The target is acetoin dehydrogenase from Pseudomonadota, possibly a single domain of it.

Target sequence: MIENWITIGGVRIRYVDSGGEGIPMFLLSGIGGSLEFWSNQFGALGESLRLIAWDYPGHGLSDGDGLPHDPDRYATFALDVMNTLGLERVVAVGNSLGGAIALRMAGLAPDRIAGLVLASPAMMGPEVFLPFRLMALPLLGELMNKPGKLSVEQQIAALFHDPASATVALRRVIWRNVHKDGASRTLLATMRLTLWIGGVRKRYWARSRALLAATTCPILFIHGRQDVVLPVQQSIDCAGLNPRAEVKLIEDCGHTPQIEIPERFNEELLAFARKVDGGLEVSQ

Starting minibinder sequence: SKKISEKTAKEFKEILKAIIEELKEILKIIKKYKNDEKVEKMEKTVEKLEEKLEKKADDKDRDTWIEIWEAMIKLLGKMFEYADQ

Predicted complex (target, then binder):
Amino acid sequence: MIENWITIGGVRIRYVDSGGEGIPMFLLSGIGGSLEFWSNQFGALGESLRLIAWDYPGHGLSDGDGLPHDPDRYATFALDVMNTLGLERVVAVGNSLGGAIALRMAGLAPDRIAGLVLASPAMMGPEVFLPFRLMALPLLGELMNKPGKLSVEQQIAALFHDPASATVALRRVIWRNVHKDGASRTLLATMRLTLWIGGVRKRYWARSRALLAATTCPILFIHGRQDVVLPVQQSIDCAGLNPRAEVKLIEDCGHTPQIEIPERFNEELLAFARKVDGGLEVSQ
Amino acid sequence: SKKISEKTAKEFKEILKAIIEELKEILKIIKKYKNDEKVEKMEKTVEKLEEKLEKKADDKDRDTWIEIWEAMIKLLGKMFEYADQ
Repeated sequence: MIENWITIGGVRIRYVDSGGEGIPMFLLSGIGGSLEFWSNQFGALGESLRLIAWDYPGHGLSDGDGLPHDPDRYATFALDVMNTLGLERVVAVGNSLGGAIALRMAGLAPDRIAGLVLASPAMMGPEVFLPFRLMALPLLGELMNKPGKLSVEQQIAALFHDPASATVALRRVIWRNVHKDGASRTLLATMRLTLWIGGVRKRYWARSRALLAATTCPILFIHGRQDVVLPVQQSIDCAGLNPRAEVKLIEDCGHTPQIEIPERFNEELLAFARKVDGGLEVSQ
Repeated sequence: SKKISEKTAKEFKEILKAIIEELKEILKIIKKYKNDEKVEKMEKTVEKLEEKLEKKADDKDRDTWIEIWEAMIKLLGKMFEYADQ
């Protein structure tokens, strides 16, 4: 992957563009992640599809902008990224927080979003991983988010059903991301805006469900059955809100299907992209 | 010592129970690469805090709950410090 840079409102943002043909697949990572979380997609599909991934403000190698972001602000920023890159229309592909962002992009700019692929999406219901709820408490979040080996191992234990999914290369990326200056503050700001000790704040999951019901593009949910961060039932329930939504449930998979079952995820992504692209070309 | 309501005490107990669960999970992770006398002492400390929490379940004394909270925070800090050595 060859990294590129853009500037949005004085904030330097890292991205990768595979340069392939067809409708761009706009790839959105989970909180605290980075564009390398999509390496298996670039490696397998980069010549078949146009793939674009980027680091949010304060994530990966992108600058922080000093602002607390919730999914609505991230979605507005993501649309600015699309504008700066000249992307008129995309399929938005989001994992976890990235799923919440993708859905909000479709709400804000429905003509810009040709389809949604939601991989273990966040903020679809009130239930979330107990450690994330504990991070919302004063002092405790800062202690639980200290850079170091334990933070990396906790992340791996939470993200993956099989810890072998964390290759040496991926562990180095997670280490870099955890040790980025300001990364903990960025993550905690988003978590405290969206979570409390009882779970996801109602205004965020209620908004997600309303947006799902109103979405007019195709929607694909992909959710690992062993996901300990977000219960698979949330994707099942939310898919029921929209007849355009399909659900694919994956056995022996945790929170990060694009890393844990990359061949299956890549097949689903490719099929979805071709379905959306072929549907757009078909007219009377 | 100041008194708190029965409802507040129950809510505080549930939060402290959640912290105990997290301390136990963190120790499982640490034990994968450090399984020594310090980890055993931390495990015993978690067990003592859990017992103290259960024995104080209906205590309306605010200082008792603050004392348990402070001990749990101190232990969590030690776990992160030790794990990174």

All structures and binding outcomes here are computed predictions, and none comes from an experiment.

What happens when the binder takes I29E and Y33R? In its first helix, I29 lies against the target's L150, E153 and Q154, and Y33 against K149.

Result: The mutant is predicted to be severely damaging and has no reliable bound structure, so the starting design remains the running best. Each new charge may sit near a like charge on the target, glutamate by E153 and arginine by K149.

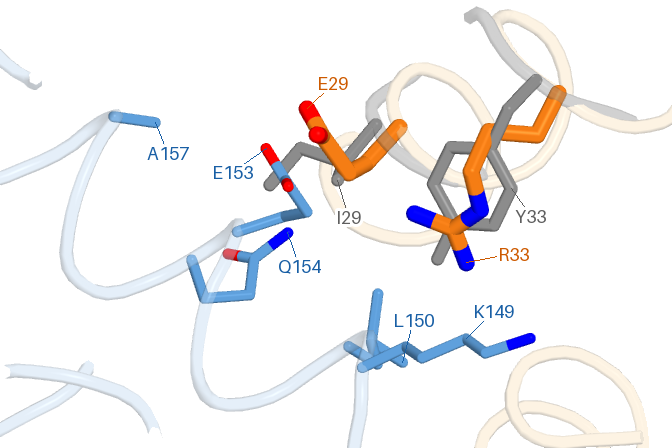
Binder edits I29E and Y33R near target K149, L150, E153 and Q154, with old side chains gray, new ones orange and target residues blue. Each close-up shows one of several predicted models, with close polar atoms joined by dashes; some don't hold up in repeat predictions, and the text doesn't count them.

How do F80E and D84E fare in the binder's third helix? F80 touches the target's M144 and L150, while D84 rests on G148 and hydrogen-bonds to the backbone of K149 and L150.

Result: This pair is predicted to be damaging. E84 keeps those bonds, but E80 trades target M144 for L143, and binder I29 and I30 lose touch with E153 and L150 respectively. A charge among greasy side chains is a plausible cause.

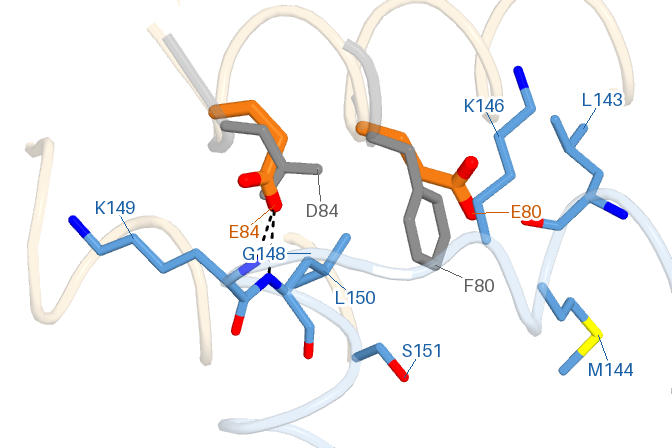
Binder F80E and D84E beside target L143, M144, G148, K149 and L150.

What about W69Y with F80Y? Binder W69 leans on target L137, and F80 on M144 and L150.

Result: The edits are predicted to be tolerated, with no real change, and are not kept. Y69 hydrogen-bonds to the target's P138 backbone. Y80 preserves the packing and bonds to Q154 and the M144 backbone, but binder E22 loses its own bond to Q154, so gains and losses may cancel.

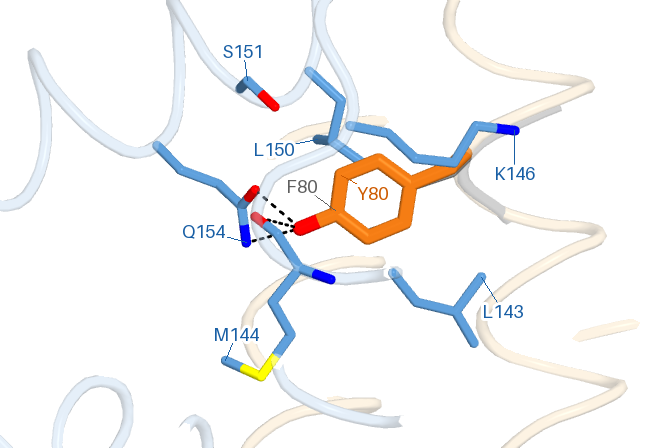
Binder F80Y with target M144, L150 and Q154.

What follows from I15F, E22D and M79I? Binder I15 only grazes target L137 and I197, as M79 does L150. E22 nestles against P131, L134 and M144 and hydrogen-bonds to Q154.

Result: Together they are predicted to be very damaging, leaving the binding position uncertain. Aspartate may be too short to do glutamate's job, although either companion edit could also be responsible.

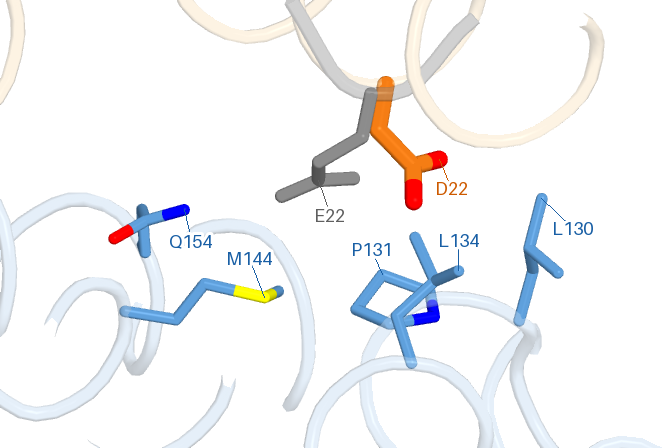
Binder E22D amid target P131, L134, M144 and Q154.

How does the binder respond to E22A and Y33R? These replace the glutamate that reaches target P131, L134, M144 and Q154, and the tyrosine beside K149.

Result: The combination is predicted to be severely damaging, and no dependable complex emerges. Alanine can neither fill the glutamate's space nor make its side-chain hydrogen bond, but Y33R also featured in an earlier loss, so the blame cannot be divided.

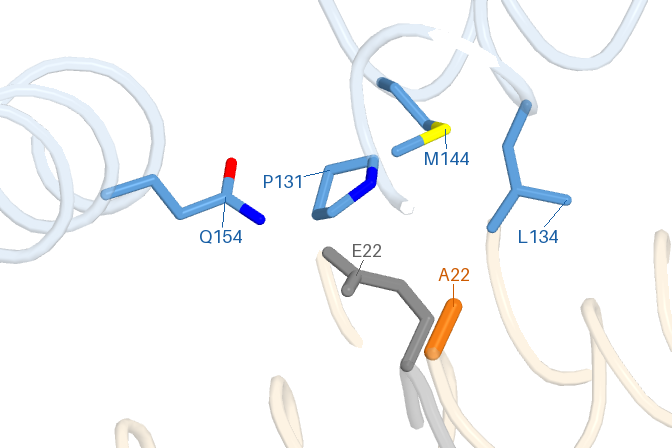
Binder E22A facing target P131, L134, M144 and Q154.

What do I30E and F80W do? Binder I30 and F80 both touch target L150, and F80 also meets M144.

Result: They are predicted to be highly damaging, with no convincing placement on the target. Glutamate brings a charge toward a leucine, and tryptophan may be too bulky for the space phenylalanine fills.

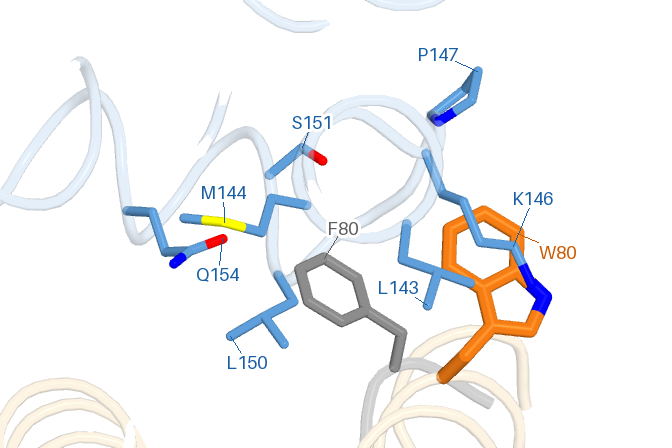
Binder F80W near target L143, M144, L150 and Q154.

What comes of combining E22M, L76Y and F80L? Binder E22 contacts target P131, L134, M144 and Q154, L76 sits on L143, and F80 on M144 and L150.

Result: This mutant is predicted to be very damaging, its docking unresolved. The new side chains are largely hydrophobic, which suggests that shape and polar pairing matter here as well as greasiness.

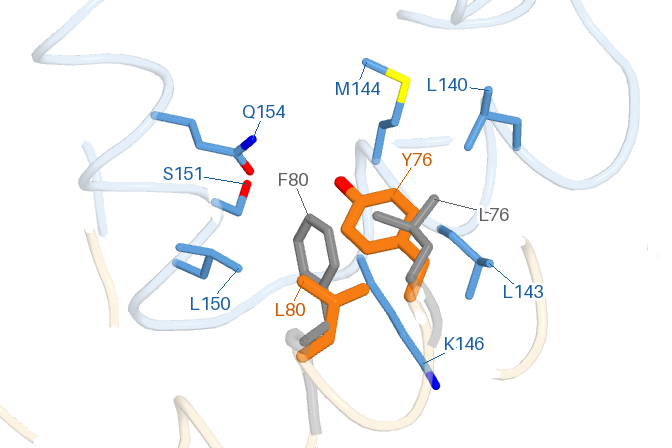
Binder L76Y and F80L by target L140, L143, M144 and L150.

How do A18L and L76T play out? Binder A18 touches target L130 from the first helix, and L76 touches L143 from the third.

Result: The pair is predicted to be advantageous and becomes the running best. L18 keeps target L130 and reaches I197, while T76 contacts L140 as well as L143. The longer leucine may fill spare room while the compact threonine lets the helix settle, though neither is tested alone.

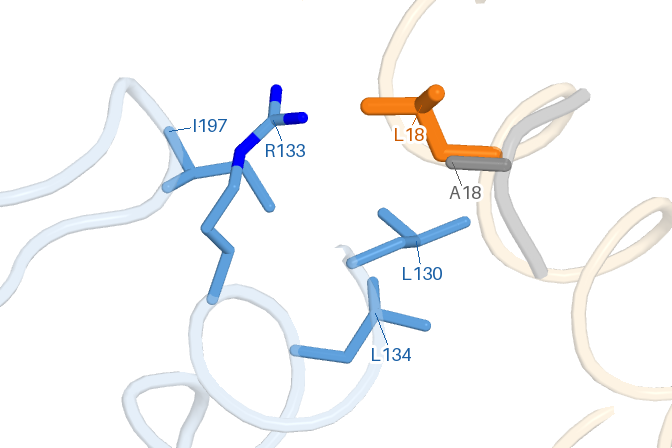
Binder A18L near target L130, R133, L134 and I197.

What is the effect of L18Y and F80H? Binder L18 lies on target L130 and I197, and F80 now touches M144, L150 and Q154.

Result: These edits are predicted to be strongly damaging. Y18 keeps the same partners. H80 bonds to the target's L143 backbone but no longer reaches Q154, and binder I30 leaves L150. The smaller, more polar ring may fit poorly, and a new hydrogen bond does not rescue the mutant.

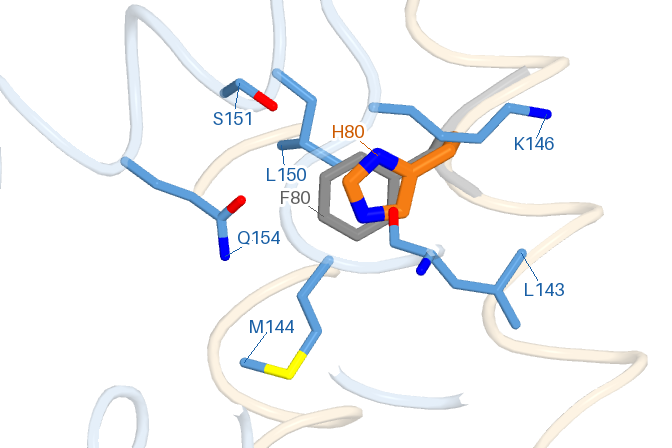
Binder F80H among target L143, M144, L150 and Q154.

And I30F with F80S? Binder I30 rests on target L150, which F80 also contacts along with M144 and Q154.

Result: The exchange is predicted to be severely damaging and yields no trustworthy complex. Serine probably leaves a hollow that a ring added on another helix cannot fill.

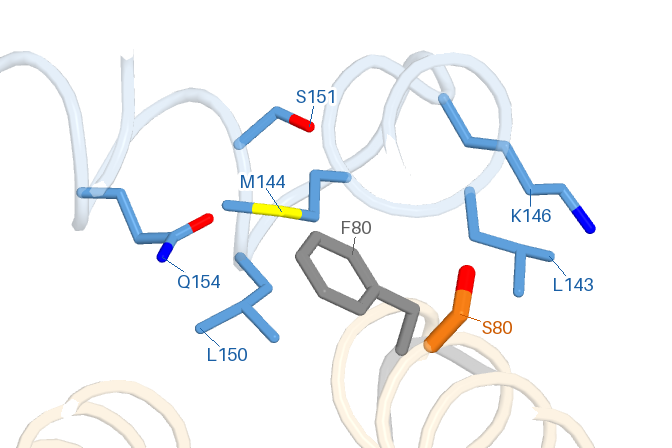
Binder F80S opposite target M144, L150 and Q154.

Where do Y33N and E81Y lead? Binder Y33 now lies along target K149 and E153, whereas E81 just brushes K146.

Result: The mutant is predicted to be damaging. Neither new residue holds a lasting contact with the target. The likely cost is the loss of the ring at 33, which can cover the carbon stems of lysine and glutamate.

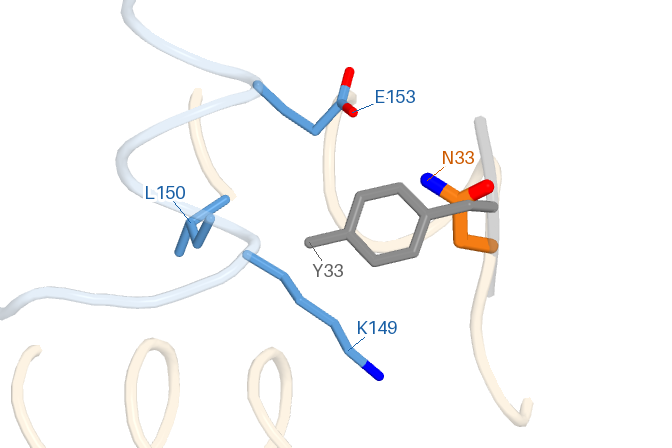
Binder Y33N near target K149, L150 and E153.

What if the binder receives T76L and D84F? T76 touches target L140 and L143, and D84 sits on G148 while bonding to the K149 and L150 backbone.

Result: This is predicted to be highly damaging, even though binder Y33 gains a hydrogen bond to target E153. L76 keeps threonine's partners, but F84 merely skims K149. Phenylalanine's side chain cannot replace the bonds to the loop backbone, which probably contributes to the drop.

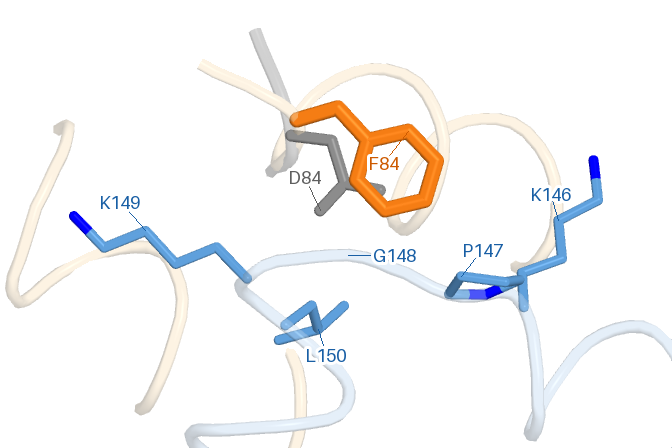
Binder D84F at target P147, G148, K149 and L150.

How do I29M and F80Y work together? Binder I29 meets target L150, E153 and Q154, and F80 meets M144, L150 and Q154.

Result: They are predicted to be advantageous, and both enter the running best. Each keeps its partners, and Y80 takes over the hydrogen bond to target Q154 from binder E22. Binder I26 loses target L150, and I73 loses L143. Flexible methionine may fit more comfortably; since F80Y earlier appeared in a neutral mutant, its benefit, if any, may depend on context.

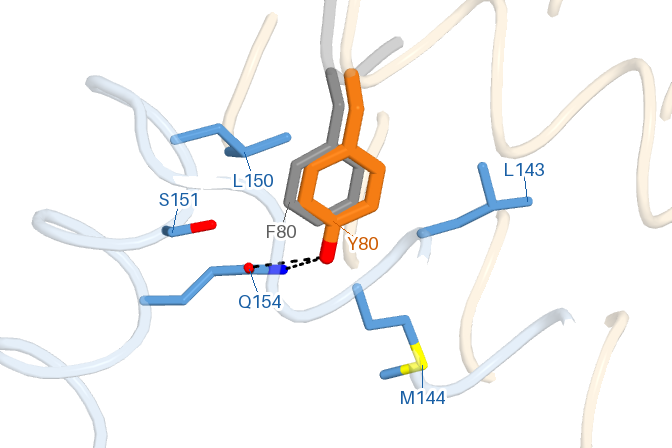
Binder F80Y alongside target M144, L150 and Q154.

What changes with M29N and I30M? Binder M29 spans target L150, E153 and Q154, and I30 adjoins L150.

Result: The pair is predicted to be damaging. M30 still touches target L150, but N29 gives up L150 and E153 while bonding to Q154. Binder E22, I26 and Y33 regain contacts, yet Y80 stops packing against Q154 and D84 loses its bond to L150. Nonpolar coverage at 29 seems worth more than the added hydrogen bond.

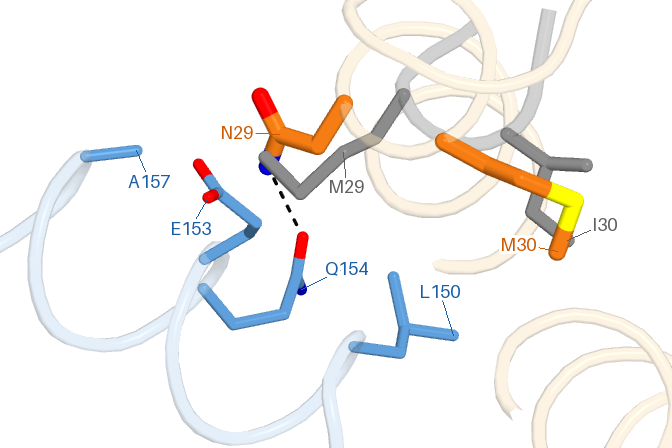
Binder M29N and I30M near target L150, E153, Q154 and A157.

What do E21D and T76E bring? Binder E21 touches target L130, and T76 sits against L140 and L143.

Result: The edits are predicted to be severely damaging, with no credible bound arrangement. Burying a charge between two leucines is a likely problem, although shortening residue 21 may add to it.

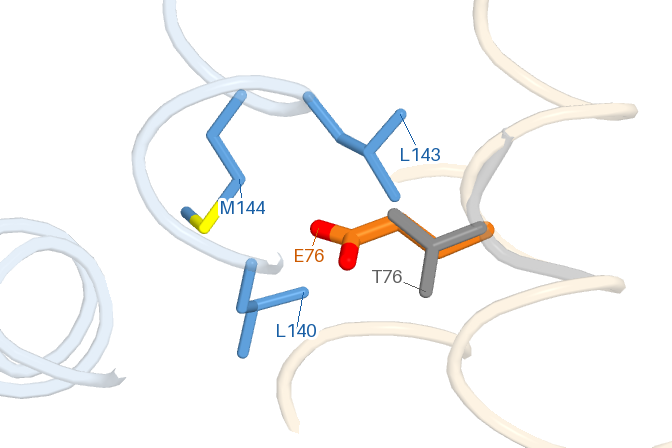
Binder T76E facing target L140, L143 and M144.

How does the third helix take W69Y, I73L and D84N? Binder W69 touches target L137, I73 touches L139 and L140, and D84 rests on G148 and bonds to the K149 and L150 backbone.

Result: The trio is predicted to be advantageous and joins the running best. Y69 adds a bond to the target's P138 backbone, L73 reaches L143, and N84 adds a bond to the P147 backbone. Asparagine can donate as well as accept hydrogen bonds, which may suit this loop. Binder I15 and I19 also gain target L137, while L18 loses I197. The credit cannot be given to any single edit.

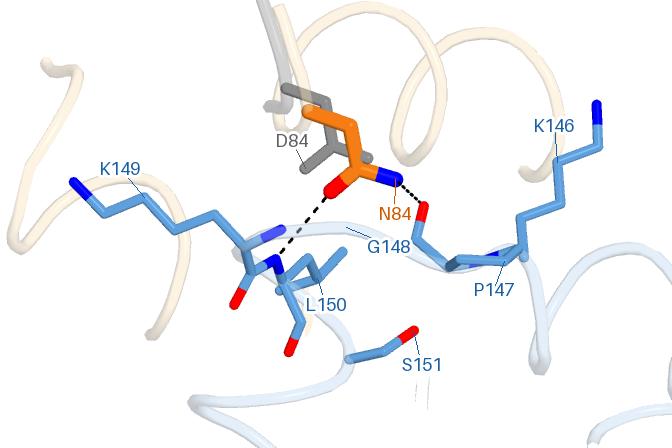
Binder D84N at target P147, G148, K149 and L150.

What about E54N and L75I? Neither binder E54, in the second helix, nor L75, in the third, has a persistent contact with the target.

Result: Both together are predicted to be tolerated, leaving things essentially level, and they are not adopted. The new residues also stay clear of the target, which probably explains the indifference.

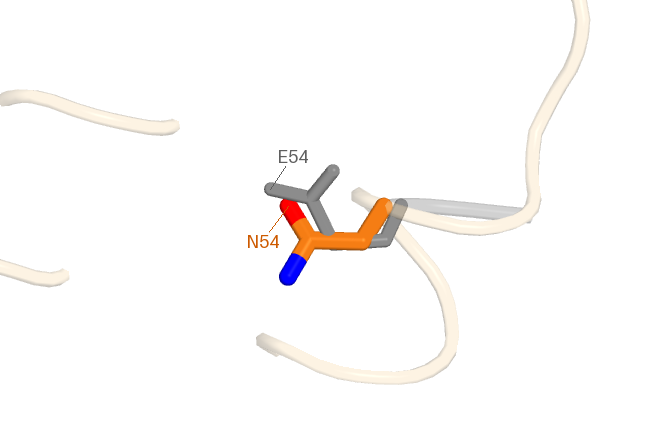
Binder E54N, with no target residue near enough to be drawn.

The best design overall carries A18L, I29M, W69Y, I73L, L76T, F80Y and D84N. It is predicted to bind far better than the start, with a confidently modelled interface.

Final sequence: SKKISEKTAKEFKEILKLIIEELKEILKMIKKYKNDEKVEKMEKTVEKLEEKLEKKADDKDRDTWIEIYEAMLKLTGKMYEYANQ

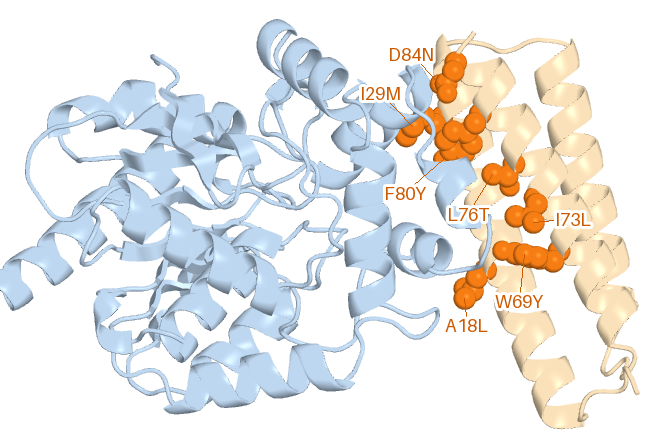
The whole final complex, with the target pale blue, the binder pale orange and the side chains changed from the start as orange spheres.

The predictions favor a binder that lays its first and third helices over the target's hydrophobic surface. Binder I15, L18 and I19 cover target L130, L137, L140 and I197, while L73 and a compact T76 cover L139, L140 and L143. Around target L150, they favor nonpolar M29 and I30, with Y33 beside K149. Position 80 appears to want phenylalanine or tyrosine against M144 and L150, and position 22 is best left as glutamate against P131, L134 and M144.

Favored polar groups pair up while preserving packing: binder Y69 with the target's P138 backbone, Y80 with Q154, and N84 with the backbone of P147, K149 and L150. Because the edits come in groups, these preferences are inferences. The predictions argue against charges at binder positions 29, 30, 76 and 80, arginine or asparagine at 33, a shorter residue at 22, phenylalanine at 84, and giving up hydrophobic contact merely to gain a hydrogen bond.